# Designing a minibinder against a Bacteroidota/Chlorobiota DNA methylase

The target is a DNA methylase from the Bacteroidota/Chlorobiota group.

Target sequence: MNDSTLAENLLPYDGIALYIPNFIEQHEASILYDILLDSIEWQRDIVKMFGKTHILNRKMAWYGDSDKKYSYSGISRSPISWTPELIKIKLLCESLCLHSFNSCLLNYYQDGIQGMGWHADNEKELGNNPIIASVSLGAVRTFRCKHRISHHTIDIALESGSLLIMKGSMQHNWVHSLPISRRVKDARINCTFRTIIE

Starting binder sequence: MKYNKETLKKAIEAVKELLKGHSDDEIALKVLDDIKELIEKGELTKESLKKIAEKYDVKYDDPIKLLNLIQEEDPDLDEDAMMDEN

Predicted starting complex, target first:
């Protein structure tokens, strides 16, 4: 993938989003999808509200270096130890991003009815201006970014085997979502590599 | 006016089923109905959400988390009052 350094910033200002199609070759992406689907310890996501814990349908998993802790929705969790496949993907991301990652959040979207609402990856544990590498496998889904002040909106079609790099002030100035698409019947796995700072 | 009537209806129903099927949370269902009404009237703001939290004596974050679930089910619903602290 010699053209990754030539990727154009998709954001007009206040952040950097770089999209690299075919970061993983299609046949390999299909193999990785099947391996991750079967090997990842998927858990249903949760939200705490109104003094109760509500179990969501969207599945997730948290992998990373064993000495890191995450505070997520008010719950402290320990990551699951890396698998060989996740290490392979991590090293590819690190080589291209010239940056070390110590965690991977995986999300499993069973079909287009499952999505994710507006948010930013701006938790304190990620530090200022985090570099985030998002690898997509399976069904193509729209990634939607919106600027917090200007309301400028950017849609990115996240193809299987692609890499989306988010960096600069993006998480401060933009929010993003994965809109539902009732026409999409196939599942998507997303691997989001981040760096947790003590 | 940043909503579609049919997609909002479907989103509210999906969130209601989540709340009934897992926790049977009557307060959350009432807050959900109030949020739907504010969206339909174009009156959803940070202040109206604070008033909902006060009405039901719940944390301010709770109505926001519920609104986020609605937005996951209806991503075209775009309420600027919910995007940011000032």

Every structure and outcome here is predicted, and none comes from a measurement.

## 1. Asp25Pro + Asp33Glu

The binder's Asp25 lies in a loop against target Lys52 and His54, while Asp33 in helix 2 has no consistent target partner. The pair is predicted to destabilize the complex severely, so the starting design remains the running best. No reliable binding mode emerges. Proline is the likelier culprit, since it restricts the backbone and removes a polar group at the interface.

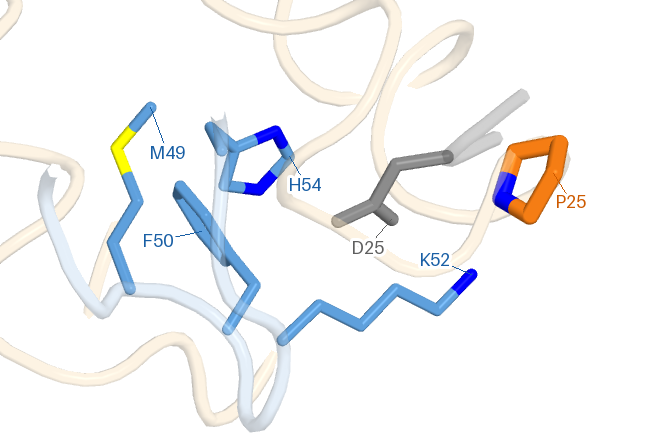
Asp25Pro overlaid on the earlier pose near target Met49, Phe50, Lys52 and His54, with the old side chain gray, the new one orange and target residues blue. Throughout, dashed lines are the polar contacts of just the one model drawn; the text counts only contacts that most of the models share.

## 2. Lys65Met + Asp78Tyr + Met83Ile

Lys65 in binder helix 4 rests on target Val47 and Met49 and hydrogen-bonds to the Lys48 backbone. In the binder's tail, Asp78 grazes target Lys146 and Met83 meets target Val175. Predicted affinity is far lower, and the binder's placement becomes uncertain. Methionine lacks lysine's hydrogen-bonding amine, which may matter, although the tail substitutions could contribute.

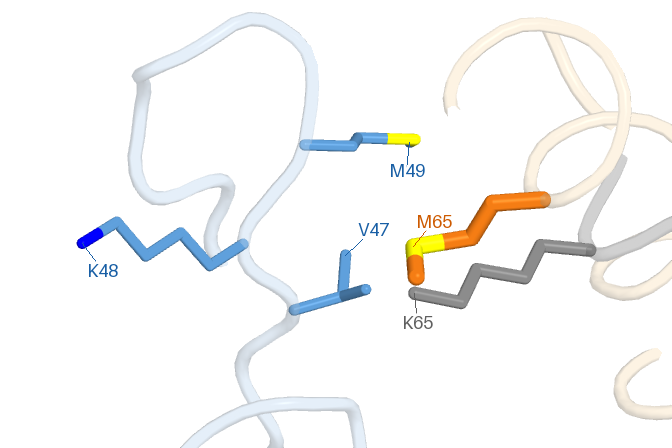
Lys65Met beside target Val47, Lys48 and Met49.

## 3. Asp25Ile + Pro75Tyr + Asp78Glu

These are all binder loop positions: Asp25 touches target Lys52 and His54, Pro75 sits on target Pro179 and Ile180, and Asp78 brushes target Lys146. The combination is predicted to be very damaging. With no dependable structure to inspect, plausible causes include lost polarity at position 25 and a tyrosine too bulky for proline's place.

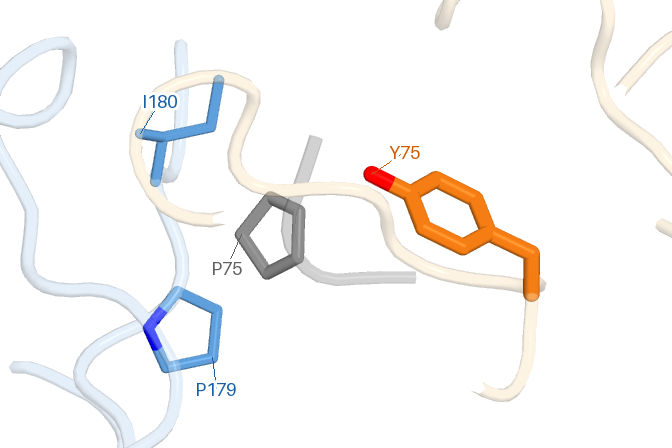
Pro75Tyr superimposed on the earlier pose, with target Pro179 and Ile180.

## 4. Asp25Pro + Leu69Phe + Glu73Asn

Asp25, next to target Lys52 and His54, changes along with two helix 4 residues. Leu69 contacts target Met49 and Leu56, and Glu73 skims target Ile113, Ile180 and Arg182. This design is predicted to destabilize the complex greatly, leaving no clear docking arrangement. Phenylalanine might crowd the leucine site, but the recurring proline could explain the loss by itself.

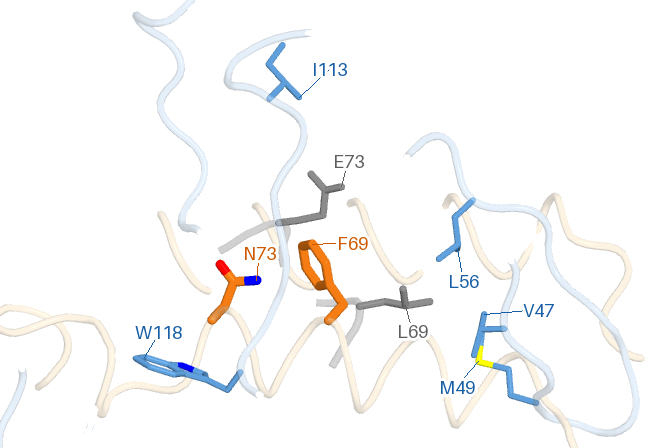
Leu69Phe + Glu73Asn laid over the earlier pose, among target Val47, Met49, Leu56, Ile113 and Trp118.

## 5. Leu69Gln + Gln71Asp

In binder helix 4, Leu69 covers target Met49 and Leu56, and Gln71 just reaches target Trp118. Predicted affinity is much lower with these substitutions, and the bound geometry is unresolved. A polar amide is probably a poor partner for two hydrophobic side chains, though the new negative charge at position 71 may also hurt.

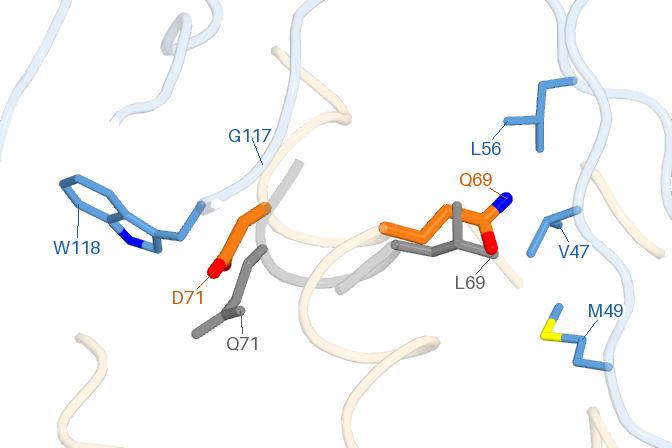
Leu69Gln + Gln71Asp overlaid on the earlier pose near target Met49, Leu56 and Trp118.

## 6. Val31Phe + Pro63Met

Both binder residues face target Phe50, Val31 closely from helix 2 and Pro63 only marginally from helix 4. Replacing them is predicted to be highly damaging, and the binder finds no convincing position. Several binder side chains already surround that ring, so two larger ones may overfill the space it needs.

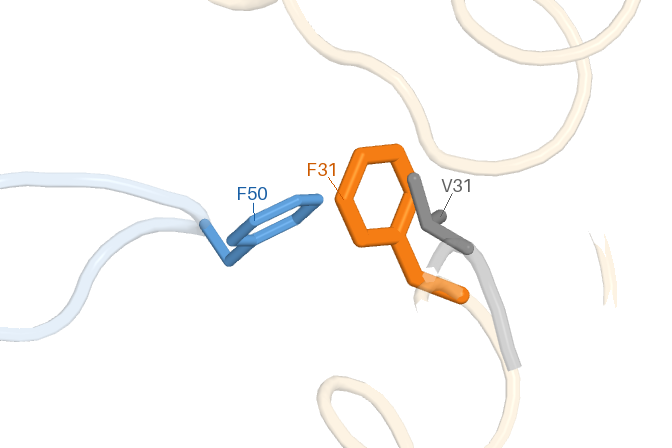
Val31Phe placed on the earlier pose beside target Phe50.

## 7. Ala28Arg + Val31Ile + Lys65Glu

Ala28 and Val31 in binder helix 2 lie against target Phe50, while Lys65 engages target Val47, Met49 and the Lys48 backbone. Far lower predicted affinity follows, without a trustworthy model of the complex. Arginine may be too large and charged beside the ring, and glutamate cannot donate a hydrogen bond as lysine does. Their effects cannot be separated here.

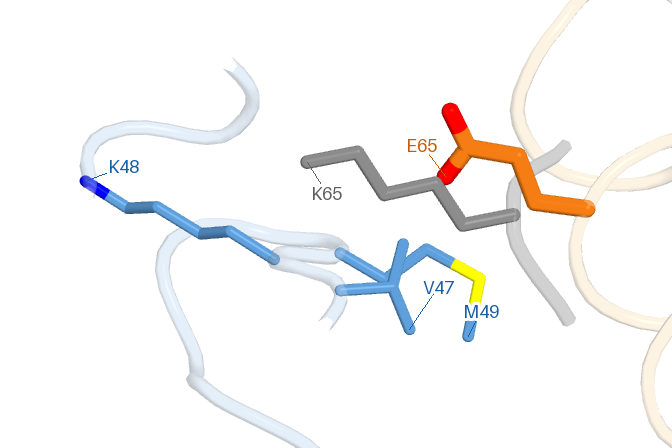
Lys65Glu with target Val47, Lys48 and Met49.

## 8. Glu73Lys + Asp84Ser

Glu73 in binder helix 4 lightly touches target Ile113, Ile180 and Arg182, and Asp84 in the tail grazes target Arg148. The pair is predicted to stabilize the complex, and both substitutions are carried forward in the new running best.

Lys73 still brushes the two target isoleucines, and Ser84 has no lasting contact, so the contacts do not explain the gain. Reducing this acidic binder's negative charge might help, but that is conjecture.

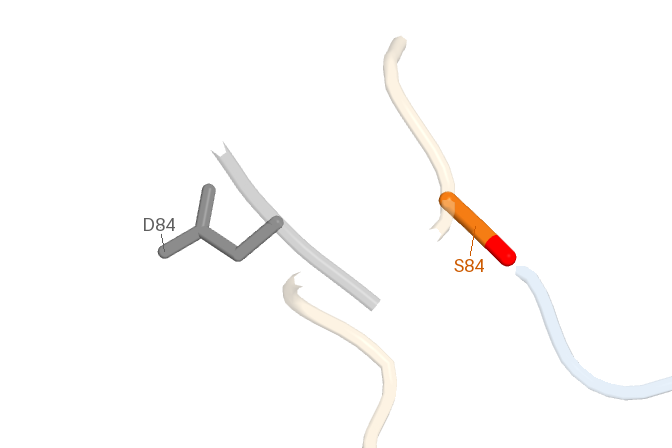
Asp84Ser with the old binder overlaid on the new pose and no target residue near enough to draw.

## 9. His22Asp + Asp25Asn + Ala28Gly

In the running best, loop residue His22 leans on target Ile55, Asp25 touches target Lys52 and hydrogen-bonds to target His54, and Ala28 meets target Phe50. The set is predicted to be tolerated, with no real gain, and is not kept.

Asn25 preserves the aspartate's contacts and adds a hydrogen bond to the target Met49 backbone. Binder Ser23 and the Leu18 backbone gain hydrogen bonds to target Lys52 and His54, respectively. However, binder positions 19, 22 and 28 lose packing, which may cancel the benefit.

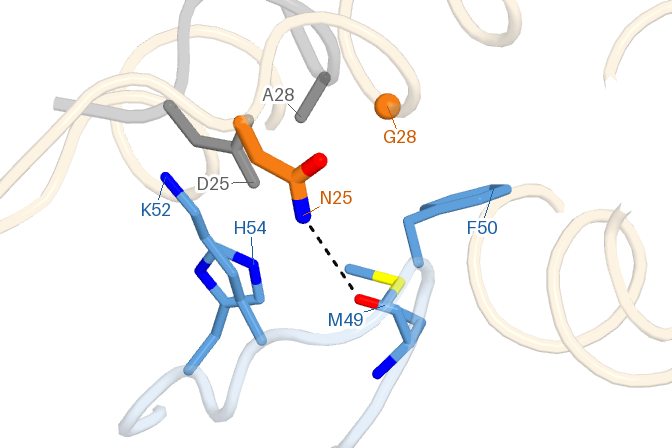
Asp25Asn + Ala28Gly near target Met49, Phe50, Lys52 and His54.

## 10. Asp25His + Glu72Gln + Asn86His

Binder Asp25 hydrogen-bonds to target His54. Glu72 in helix 4 forms a salt bridge with target Arg58 and lies against Gly115 and Met116, while the binder's terminal Asn86 skims target Ala120 and Asn122. Predicted affinity is far lower than for the running best.

His25 makes no consistent contact, and Gln72 rests on target Met116 and Gly117 without the salt bridge. Losing either polar interaction could account for the drop.

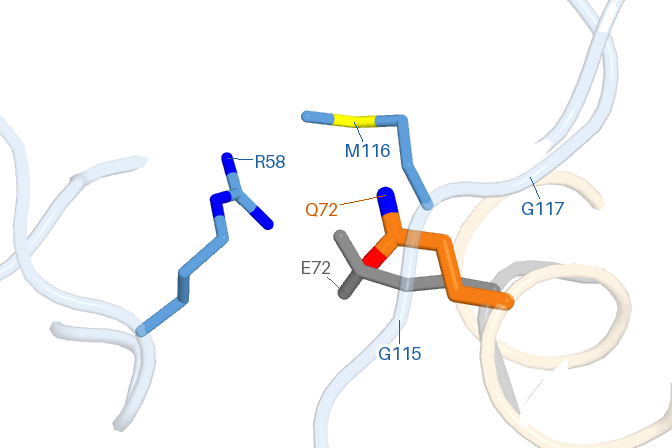
Glu72Gln beside target Arg58, Gly115, Met116 and Gly117.

## 11. Leu19Tyr + Glu72Lys + Asn86Gln

Leu19 in binder helix 1 contacts target His54, Glu72 pairs with target Arg58, and Asn86 lightly touches target Ala120 and Asn122. These substitutions are predicted to destabilize the complex strongly, and the binder cannot be placed reliably. The charge reversal is the leading suspect, because it would turn attraction to the arginine into repulsion.

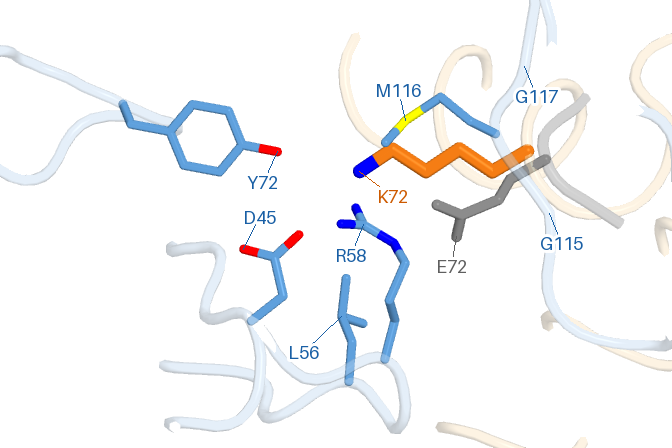
Glu72Lys among target residues including Asp45, Arg58, Tyr72 and Met116.

## 12. Ala28Gly + Glu79Trp + Ala81Val

Binder Ala28 sits against target Phe50. In the tail, the Glu79 backbone hydrogen-bonds to target Lys146, and Ala81 grazes target Arg148. The combination is predicted to be advantageous, and all three substitutions join the running best.

The new residues touch little: Gly28 brushes target Phe50, Trp79 brushes target Lys146, and Val81 has no regular partner. Elsewhere, binder Asp25 now packs against target Phe50 and binder Gln71 against target Trp118, while binder Leu19 leaves target His54. The interface may have settled into a better fit, but no single substitution can take the credit.

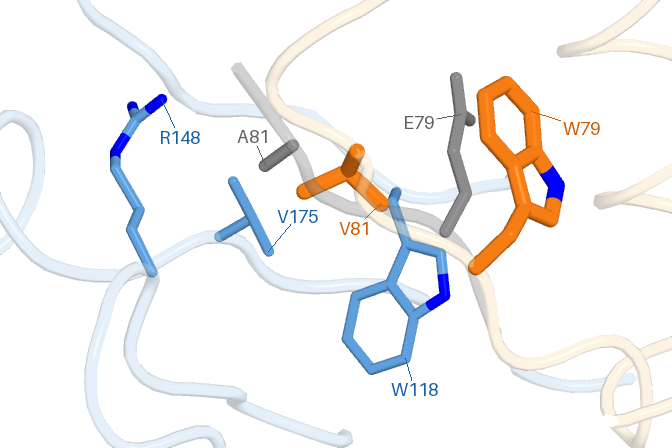
Glu79Trp + Ala81Val with target Trp118, Arg148 and Val175.

## 13. His22Asp + Asp25Asn + Pro63Ile

Binder His22 now only grazes target Ile55, as Pro63 does target Phe50. Asp25 contacts target Phe50, Lys52 and His54. Predicted affinity is essentially unchanged, so design 12 remains the running best.

Asn25 keeps the hydrogen bond to target His54 and again adds one to the Met49 backbone, and the extra bonds from binder Leu18 and Ser23 return. Ile63 gains packing against target Phe50 as position 25 loses it. The added hydrogen bonds may bring little because they replace bonds to water.

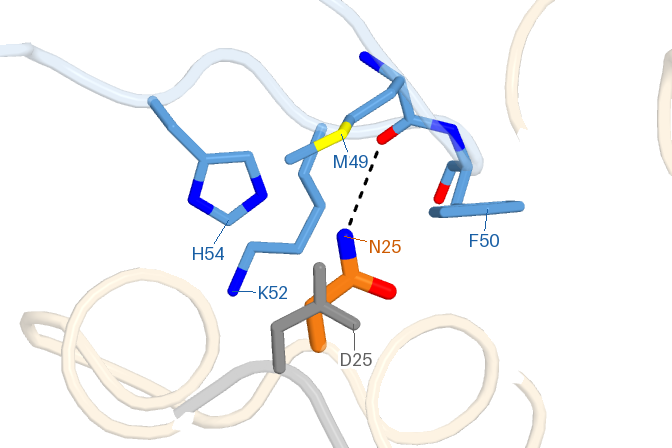
Asp25Asn beside target Met49, Phe50, Lys52 and His54.

## 14. Asp25Asn + Thr45Ser + Ala53Glu

Binder Asp25 lies against target Phe50, Lys52 and His54, whereas Thr45 in a loop and Ala53 in helix 3 make no sustained target contact. This design is predicted to be severely damaging and yields no credible bound arrangement. Since asparagine is tolerated in designs 9 and 13, the other substitutions may disturb the binder's own fold. Both of those designs also carry His22Asp, however, so the tolerance could depend on context.

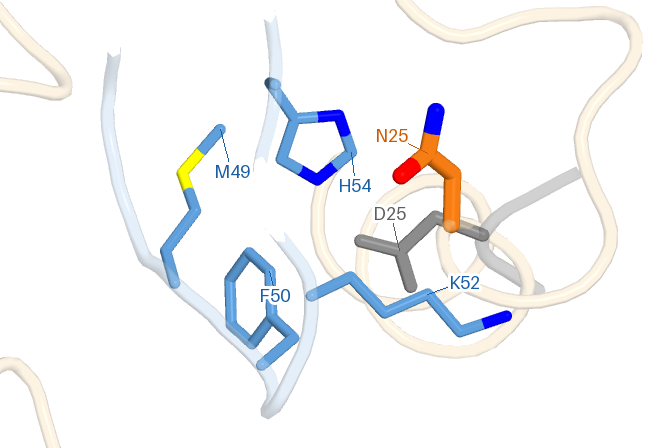
Asp25Asn superimposed on the earlier pose near target Met49, Phe50, Lys52 and His54.

## 15. Asp25Lys + Gly28Asp + Leu66Lys

All three binder positions border target Phe50. Asp25 also bonds to target His54, and Leu66 in helix 4 also covers target Met49. Predicted affinity is much lower, with no well-defined binding mode. Burying charges around a hydrophobic ring is probably costly, and Lys25 might also repel target Lys52.

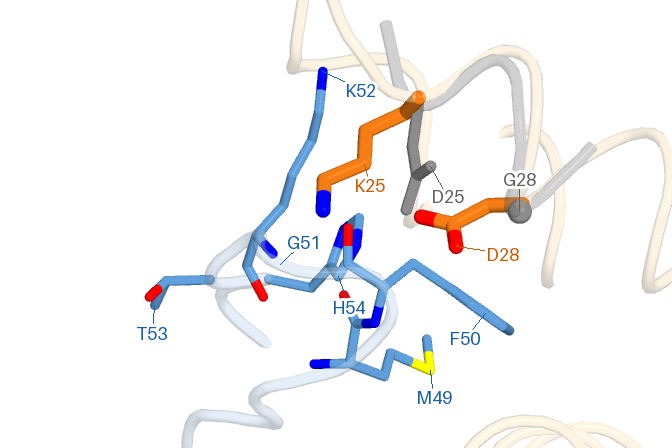
Asp25Lys + Gly28Asp laid over the earlier pose along target Met49 through His54.

## 16. Asp25Pro + Gly28Ala

Binder Asp25 contacts target Phe50, Lys52 and His54, and Gly28, which grazes target Phe50, reverts to its starting identity. The pair is predicted to destabilize the complex greatly.

Ala28 regains its packing on the ring and binder His22 reaches target His54, but Pro25 holds none of the aspartate's contacts. Alanine is compatible with the earlier running bests, so proline is the probable cause.

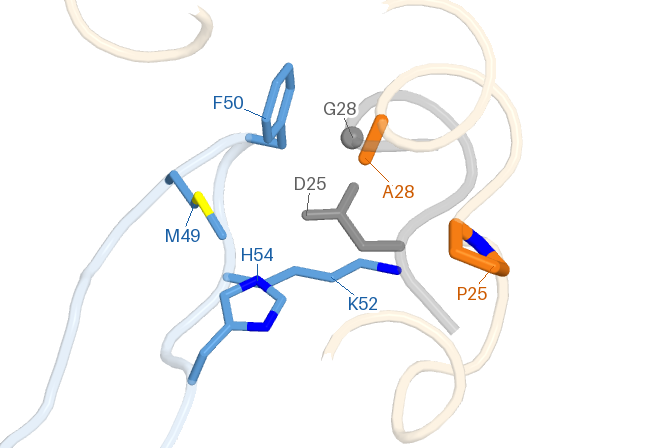
Asp25Pro + Gly28Ala with target Met49, Phe50, Lys52 and His54.

## 17. Asp25Pro + Glu72Gln

Binder Asp25 supplies a hydrogen bond to target His54, and Glu72 the salt bridge to target Arg58. Changing both is predicted to be very damaging, and the running best stands.

Pro25 disengages, and Gln72 retains only target Met116. Binder Ile27 also loses target Phe50 and binder Pro75 loses target Pro179, although binder His22 gains target Lys52 and His54. Removing both polar anchors appears to loosen packing beyond the substituted sites.

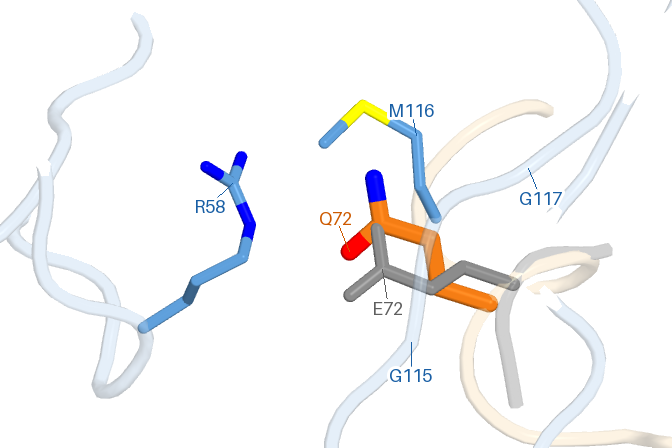
Glu72Gln near target Arg58, Gly115, Met116 and Gly117.

## What the predictions favor for this target

Design 12 is the overall best, with far higher predicted affinity than the start and a confidently modelled interface. It carries Ala28Gly + Glu73Lys + Glu79Trp + Ala81Val + Asp84Ser.

Final binder sequence: MKYNKETLKKAIEAVKELLKGHSDDEIGLKVLDDIKELIEKGELTKESLKKIAEKYDVKYDDPIKLLNLIQEKDPDLDWDVMMSEN

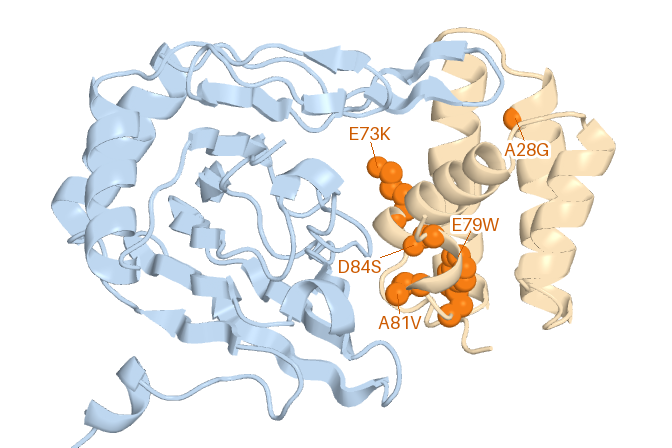
The whole final complex, with the target pale blue, the binder pale orange and side chains that differ from the start as orange spheres.

Every design changes several residues, so preferences at single positions are inferences. The predictions favor a snug hydrophobic surface around target Met49, Phe50 and Leu56. Binder Ile27, Val31, Val58 and Leu66 enclose the phenylalanine, with glycine or alanine at position 28, while binder Leu18 and Leu69 cover the leucine.

Around that core, they favor specific polar partners. Binder Asp62 and Lys65 hydrogen-bond to the target backbone at Phe50 and Lys48. Position 25 suits aspartate, or in some settings asparagine, for bonding to target His54, and position 72 suits glutamate opposite target Arg58. In the final tail, Pro75 rests on target Pro179 and Ile180, while binder Asp78 and Glu85 form salt bridges with target Lys146 and Arg148.

The predicted gains come from sets of mostly peripheral substitutions that leave these anchors in place. The predictions argue against adding bulk or charge at binder positions 28, 31 and 66, replacing Lys65 or Leu69, putting proline or a larger side chain at position 25, and neutralizing or reversing Glu72.